Mutations in a minibinder against a bacterial PTS EIIA type-2 domain-containing protein

The target was a bacterial PTS EIIA type-2 domain-containing protein.

Target sequence: MRVSDVLAAGGFVIRPPWQTFEEAVEGLVDSLVVNGQVPVALRDGAIQAVCDRERMASTEIVEIGVSVPHARLPGIKGVVAAIAGSTTAVYYAAAGVPITVMALVLSPPNLAGDHLNFLSSLSMLLQSESIRRGLGQAADSAAALALLRAHNVA

Starting binder sequence: SIKKAIKKLEKDYKEFDEKFGKFVAETGSESLRKIEMDLADEFEDDIEELKEELEEEEENDDDDDDDN

In silico complex, binder last:
């Protein structure tokens, strides 16, 4: 399972107009719904699950402006994810700290290993400044995907 | 089977610890370390839940002859 393939299926949202974590979660879940990765009937539950999970333990890597919010979601068939990038902010965290890359991940409860491995690979990939900058500067989704594939180590 | 699922998760955890744990230590990011710890805790809970299910299944085998 390649991080770039999962993100391509869920979608790339480039320079969105969002301000808050909640707006960003809603927008990325909507990308998953529009791309057929999350059934529309599960939309509100997915948003709530991600928000609840983030409240328990933040996934914000404030030092580099990244977050990887995630949740388990019964009713989906595999690990699904969508990602947003911005040159300014996808949303603003506490104290106005900009999050410039946000990847939202949902996994079925029975794929805990795939969930763990995907989040690990994603977190390592997003440590790259050139990836983060390129995602925000991408002209479109195709450019964002090409960027990830050029840097995909495995 | 529950035993097979546990073995798979234990292998996944070992890979996570060897690759991601090493990466986190080399990076030195406190936020990334917290993410690693939280992910590990969630995964350990997943394994423990399966172990509890296995114990329940083994305790019930004496009276449960559903062969199909």
């Amino acid at each position: 399972m390649r991080v770039s393939d999962v993100l391509a299926a869920g979608g790339f949202v480039i320079r969105p107009p969002w301000q808050t974590f909640e707006e960003a979660v809603e927008g990325l879940v909507d990308s998953l719904v529009v791309n057929g990765q999350v059934p529309v009937a599960l939309r509100d539950g997915a948003i709530q699950a991600v928000c609840d999970r983030e409240r328990m333990a933040s996934t914000e890597i404030v030092e580099i402006g990244v977050s990887v919010p995630h949740a388990r979601l019964p009713g989906i068939k595999g690990v699904v994810a969508a990602i947003a990038g911005s040159t300014t902010a996808v949303y603003y965290a506490a104290a106005g700290v900009p999050i410039t890359v946000m990847a939202l991940v949902l996994s079925p409860p029975n794929l805990a290993g795939d969930h763990l491995n995907f989040l690990s690979s994603l977190s390592m990939l997003l440590q790259s400044e050139s990836i983060r900058r390129g995602l925000g500067q991408a002209a479109d989704s195709a450019a964002a995907l090409a960027l990830l594939r050029a840097h995909n180590v495995a | 089977s529950i035993k097979k699922a546990i073995k798979k998760l234990e292998k996944d955890y070992k890979e996570f610890d060897e690759k991601f744990g090493k990466f986190v230590a080399e990076t030195g990011s406190e936020s990334l370390r917290k993410i690693e710890m939280d992910l590990a805790d969630e995964f350990e809970d997943d394994i423990e839940e399966l172990k509890e299910e296995l114990e329940e299944e083994e305790e019930n085998d004496d009276d449960d002859d559903d062969d199909n």

All structures and changes in binding described here were computed, not measured.

The first trial put asparagine in place of the binder's Phe20, and predicted binding was reduced. From the first helix, the phenylalanine had rested against target Ser120, Ser123 and Met124, whereas asparagine only grazed Met124. A small polar side chain probably could not cover this stretch of target helix as the aromatic ring had. The starting design was retained.

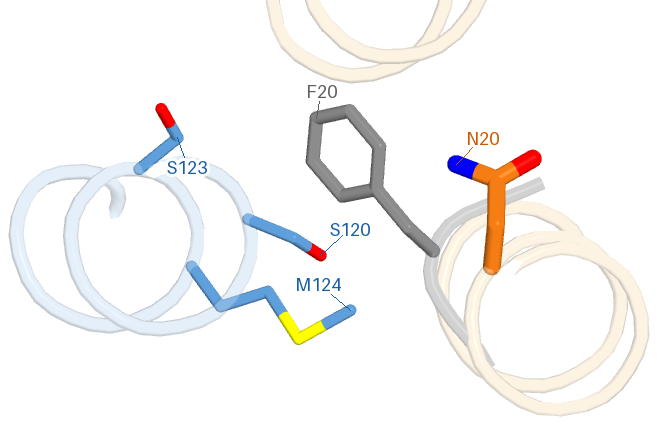
Asparagine in place of binder Phe20, with the old side chain in gray, the new one in orange and target Ser120, Ser123 and Met124 in blue. These views use one predicted model apiece and draw its polar contacts as dashes; some don't hold up in repeat predictions, and the text doesn't count them.

With arginines in place of both Tyr13 and Lys19, the design was predicted to bind better. In the first helix, position 13 gave up a marginal contact with target Leu116, while Arg19 hydrogen-bonded to target Ser121 and lay against Met124, which lysine had scarcely reached. Binder Lys8 also gained a salt bridge to target Asp114. The long reach and hydrogen-bonding capacity of Arg19 may have helped, but neither mutation was tested alone. Both were carried forward.

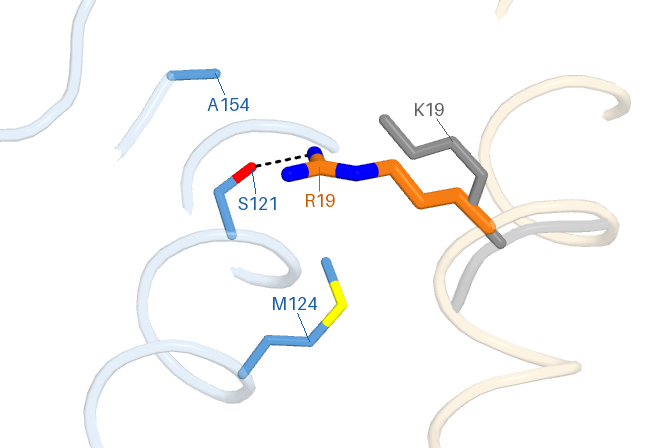
Arginine in place of binder Lys19, with target Ser121, Met124 and Ala154.

Glutamine in place of Glu42, in the second helix, improved predicted binding. The glutamate had formed salt bridges with target Arg53 and Arg72, hydrogen-bonded to His70 and contacted Leu116. Glutamine kept these partners, lying against Arg53 and Leu116 and hydrogen-bonding to His70 and Arg72, while binder Asp38 took up a salt bridge to target Arg53. The neutral amide may have suited this polar cluster while freeing Arg53 to pair with a neighboring acid. The mutation joined the two arginines in the best design so far.

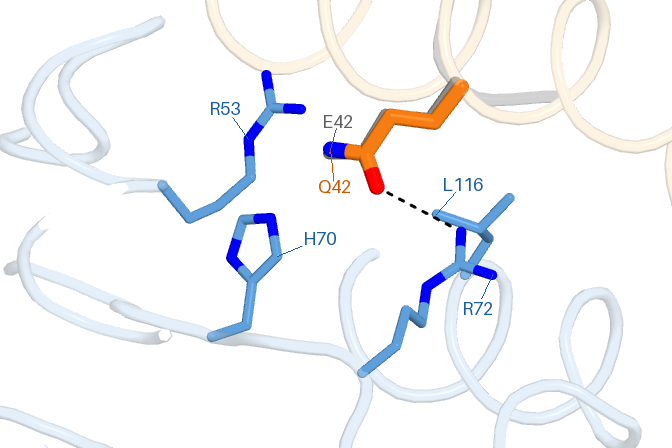
Glutamine in place of binder Glu42, with target Arg53, His70, Arg72 and Leu116.

Alanines were next put in place of Leu32 and Asp46, and the predicted effect was strongly negative. Both positions lay in the second helix. Ala32 still met target Gln127, but Ala46 lost the aspartate's salt bridge to target Arg72 and most of its contact with Ala112. The bridge from binder Asp38 to target Arg53 also disappeared. Lost charge pairing and lost nonpolar bulk could both have contributed, and neither mutation was kept.

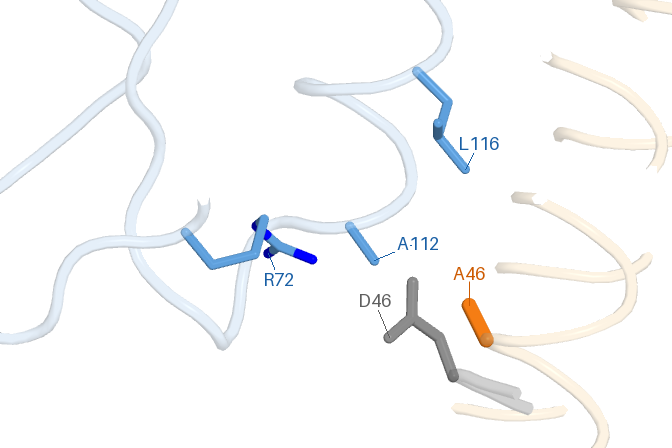
Alanine in place of binder Asp46, with target Arg72, Ala112 and Leu116.

A variant with valine in place of Leu32 was predicted to bind worse than the best design so far. Valine preserved the contact with target Gln127, although binder Gln42 no longer lay against target Arg53. The shorter, branched side chain may have filled the space less well, but the local contacts did not show a clear cause. Leucine was retained.

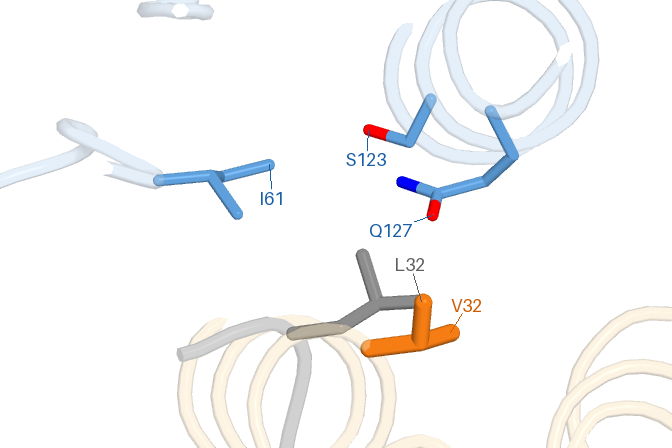
Valine in place of binder Leu32, with target Ile61, Ser123 and Gln127.

Valine in place of Phe43 left predicted binding essentially unchanged. This second-helix position kept its contact with target Leu116 but lost Gly113, and binder Phe16 now reached Leu116 as well. Binder Lys8 lost its salt bridge to target Asp114, while binder Asp12 lost both a backbone hydrogen bond with target Asn117 and a potentially repulsive approach to Asp114. A smaller nonpolar residue seemed tolerable here, but it was not adopted.

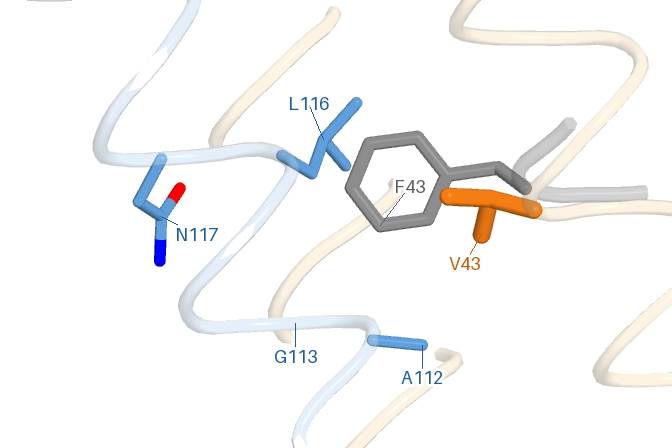
Valine in place of binder Phe43, with target Ala112, Gly113, Leu116 and Asn117.

When aspartate was put in place of Gln42, the predicted effect was negative. Aspartate formed a salt bridge with target Arg53 and still touched Leu116, but lacked glutamine's hydrogen bonds to His70 and Arg72, probably because it was too short. Since glutamine had also outperformed glutamate, a negative charge here appeared less useful than a neutral amide of sufficient reach. Gln42 stayed.

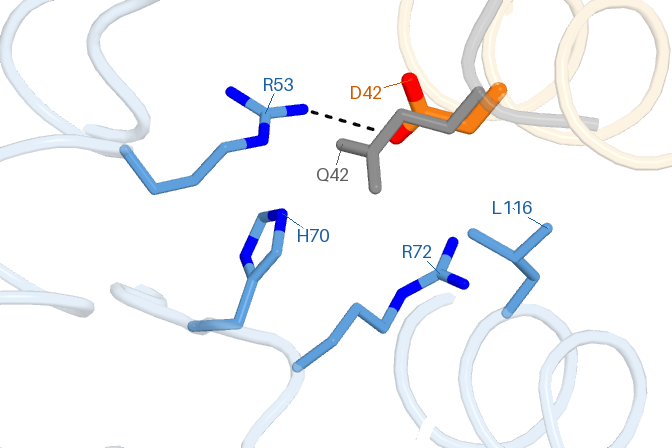
Aspartate in place of binder Gln42, with target Arg53, His70, Arg72 and Leu116.

The next trial combined valine in place of Thr27 with tyrosine in place of Glu36, and the predicted effect was neutral. In the first helix, position 27 only brushed target Gln127 with either residue, and in the second, position 36 had no lasting target contact before or after. Both seemed peripheral to the interface, and neither mutation was carried forward.

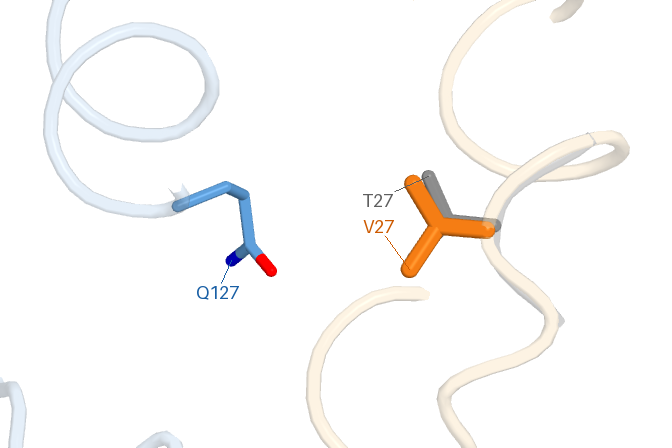
Valine in place of binder Thr27, with target Gln127.

Isoleucine in place of Lys8, together with leucine in place of Glu15, made no appreciable difference to predicted binding. Of these first-helix positions, the former lost its salt bridge to target Asp114, and the latter remained at the fringe of target Asn117. The bridge thus appeared dispensable, as charge pairs exposed to water often are. The best design so far stayed as it was.

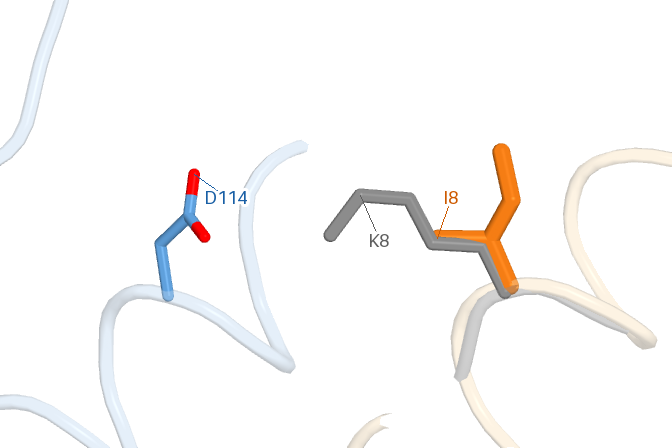
Isoleucine in place of binder Lys8, with target Asp114.

With aspartate in place of Glu30, the design was predicted to bind about as well as before. Either acid, at the start of the second helix, made only glancing contact with target Glu63, so shortening the side chain probably had little to disturb. The mutation was not kept.

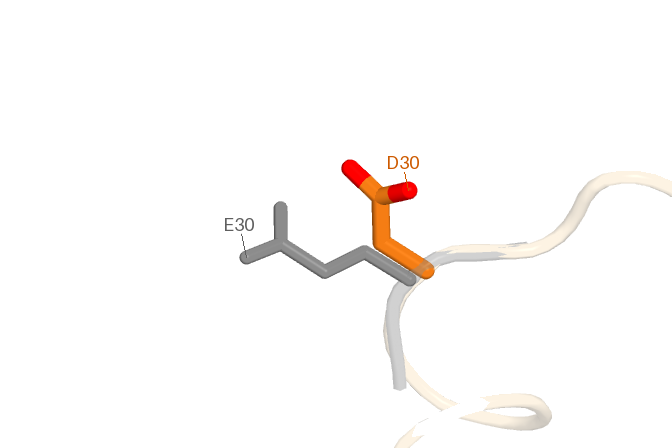
Aspartate in place of binder Glu30, with no target residue near enough to be drawn.

Glutamine in place of Phe20 and isoleucine in place of Leu39 together reduced predicted binding. Gln20 gave up the ring's contacts with target Ser120 and Ser123 and hardly reached Met124. In the second helix, Ile39 kept leucine's contacts with target Leu116 and Leu119 and added Ser120. The resemblance to the asparagine trial suggested that losing the ring was costly, although the effect of isoleucine was not isolated. Both mutations were set aside.

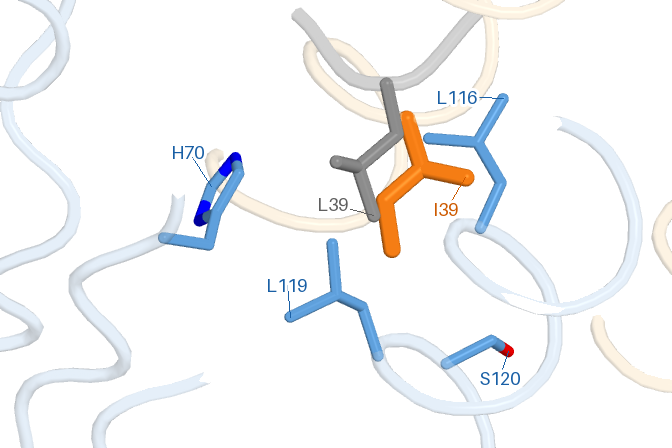
Isoleucine in place of binder Leu39, with target His70, Leu116, Leu119 and Ser120.

A design with tryptophan in place of Asp38 and tyrosine in place of Phe43 was predicted to bind far worse. Asp38 had paired with target Arg53 and touched Ala57, whereas tryptophan lay across Arg53, Thr59 and His70 with no complementary charge. Tyr43 kept target Leu116, lost Gly113 and hydrogen-bonded to Asn117. Hydrogen bonds from binder Gln42 to target Arg72 and from binder Asp12 to target Asn117 were lost. The added bulk may have disturbed these polar interactions, but the two mutations could not be judged separately, and both were dropped.

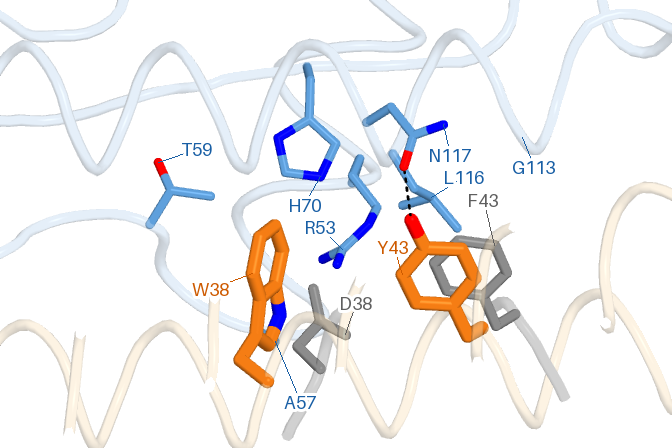
Tryptophan in place of binder Asp38 and tyrosine in place of binder Phe43, with target Arg53, Ala57, Thr59, His70, Gly113, Leu116 and Asn117.

Histidine in place of Ser29, in the loop between the binder's helices, left predicted binding about the same. Serine had skimmed target Ile61 and Glu63, and histidine settled against Glu63. Closer contact at this edge apparently added little, and serine was retained.

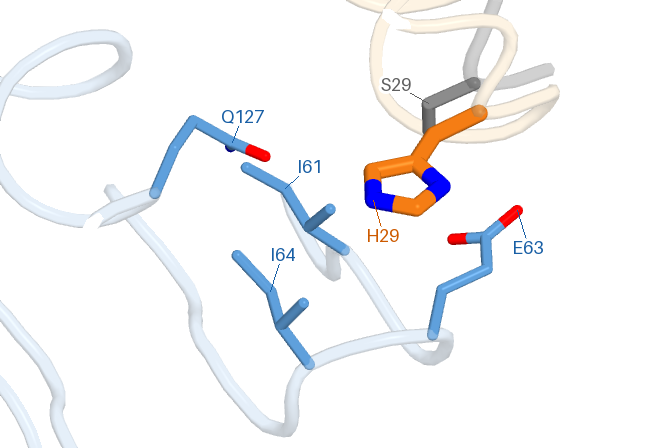
Histidine in place of binder Ser29, with target Ile61, Glu63, Ile64 and Gln127.

For valine in place of Ser31, early in the second helix, the predicted effect was negligible. Valine maintained the contact with target Ile61 but could not reproduce serine's hydrogen bond to Glu63, and binder Asp38 lost its bridge to target Arg53. New contacts, including those of binder Leu32 and Ile35 with target Ser123, may have compensated. The mutation was not adopted.

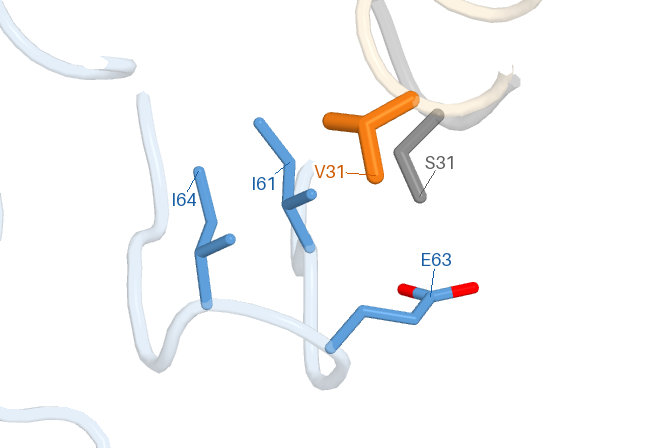
Valine in place of binder Ser31, with the old binder laid onto the new pose beside target Ile61, Glu63 and Ile64.

Putting glutamine in place of Leu32 sharply reduced predicted binding. Where leucine had rested against target Gln127, glutamine hydrogen-bonded to it and also touched Ile61. Farther away, binder Leu9 lost contact with target Ala112, and binder Asp12 lost its backbone hydrogen bond with target Asn117. Together with the valine result, this suggested that both the shape and the nonpolar character of leucine mattered, and that a new hydrogen bond did not repay the cost of partly burying an amide. Leu32 was kept.

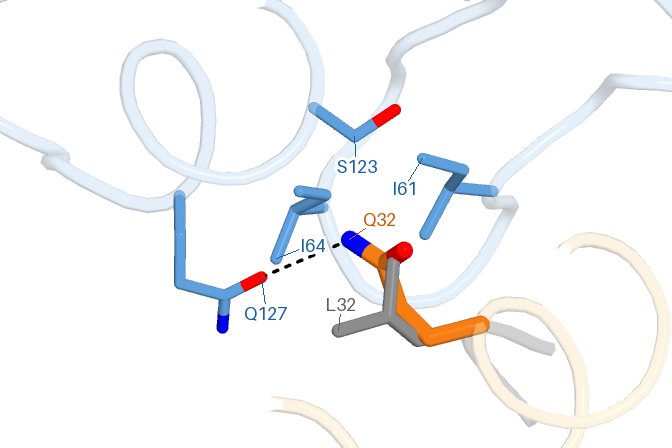
Glutamine in place of binder Leu32, with target Ile61, Ile64, Ser123 and Gln127.

Glycine in place of Leu32, combined with serine in place of Asp38, had a large negative predicted effect. Gly32 scarcely reached target Gln127, and Ser38 lost the aspartate's contacts with target Arg53 and Ala57. Binder Gln42 also parted from target Arg53 and Arg72, although new polar contacts formed with target Gln127 and Glu63. Glycine removed the nonpolar side chain and may have destabilized the helix, but its share of the loss was not isolated. Neither mutation was kept.

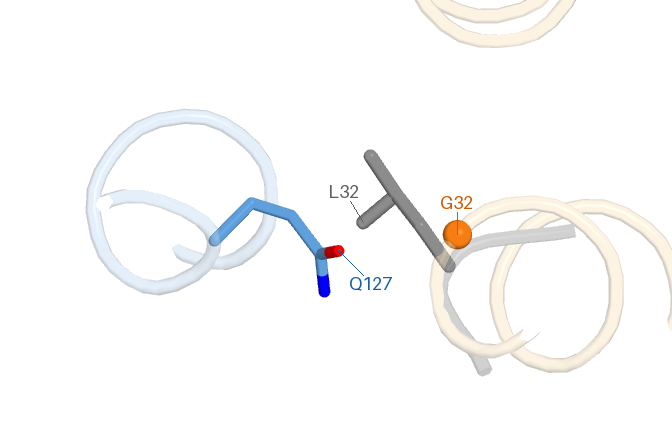
Glycine in place of binder Leu32, with the old binder laid onto the new pose beside target Gln127.

The best design overall came from the third trial and carried arginines in place of Tyr13 and Lys19 and glutamine in place of Glu42. It was predicted to bind better than the starting design, and its interface was modelled with confidence.

Final binder sequence: SIKKAIKKLEKDRKEFDERFGKFVAETGSESLRKIEMDLADQFEDDIEELKEELEEEEENDDDDDDDN

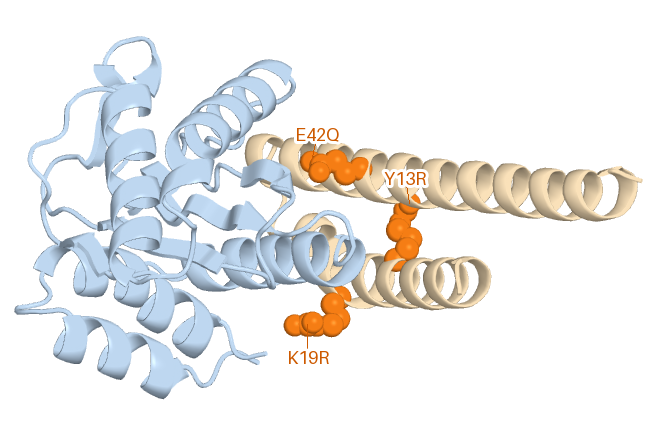
The final complex, with the target in pale blue, the binder in pale orange and the side chains that differ from the start as orange spheres.

Taken together, the predictions favored a binder that laid nonpolar side chains along the target helix running from Ala112 to Gln127. The clearest preferences were for phenylalanine at binder position 20, over target Ser120, Ser123 and Met124, and leucine at position 32, beside target Gln127. Binder Phe16, Phe23, Ile35, Leu39 and Phe43 extended this nonpolar face, although only Phe43 was varied alone, and it tolerated valine. The arginines at positions 13 and 19 were favored as a pair, though neither held a steady target contact in the final model.

Opposite target Arg53, His70 and Arg72, the predictions favored glutamine at binder position 42 over either acid. The flanking Asp38 and Asp46 supplied complementary charge, but were only replaced in double mutants. Binder positions 8, 15, 27, 29, 30, 31 and 36 accepted the substitutions tried without predicted gain or loss. The changes to avoid were polar amides at position 20, smaller or polar residues at position 32, an acid at position 42 and, less certainly, removal of the aspartates facing the target's arginines.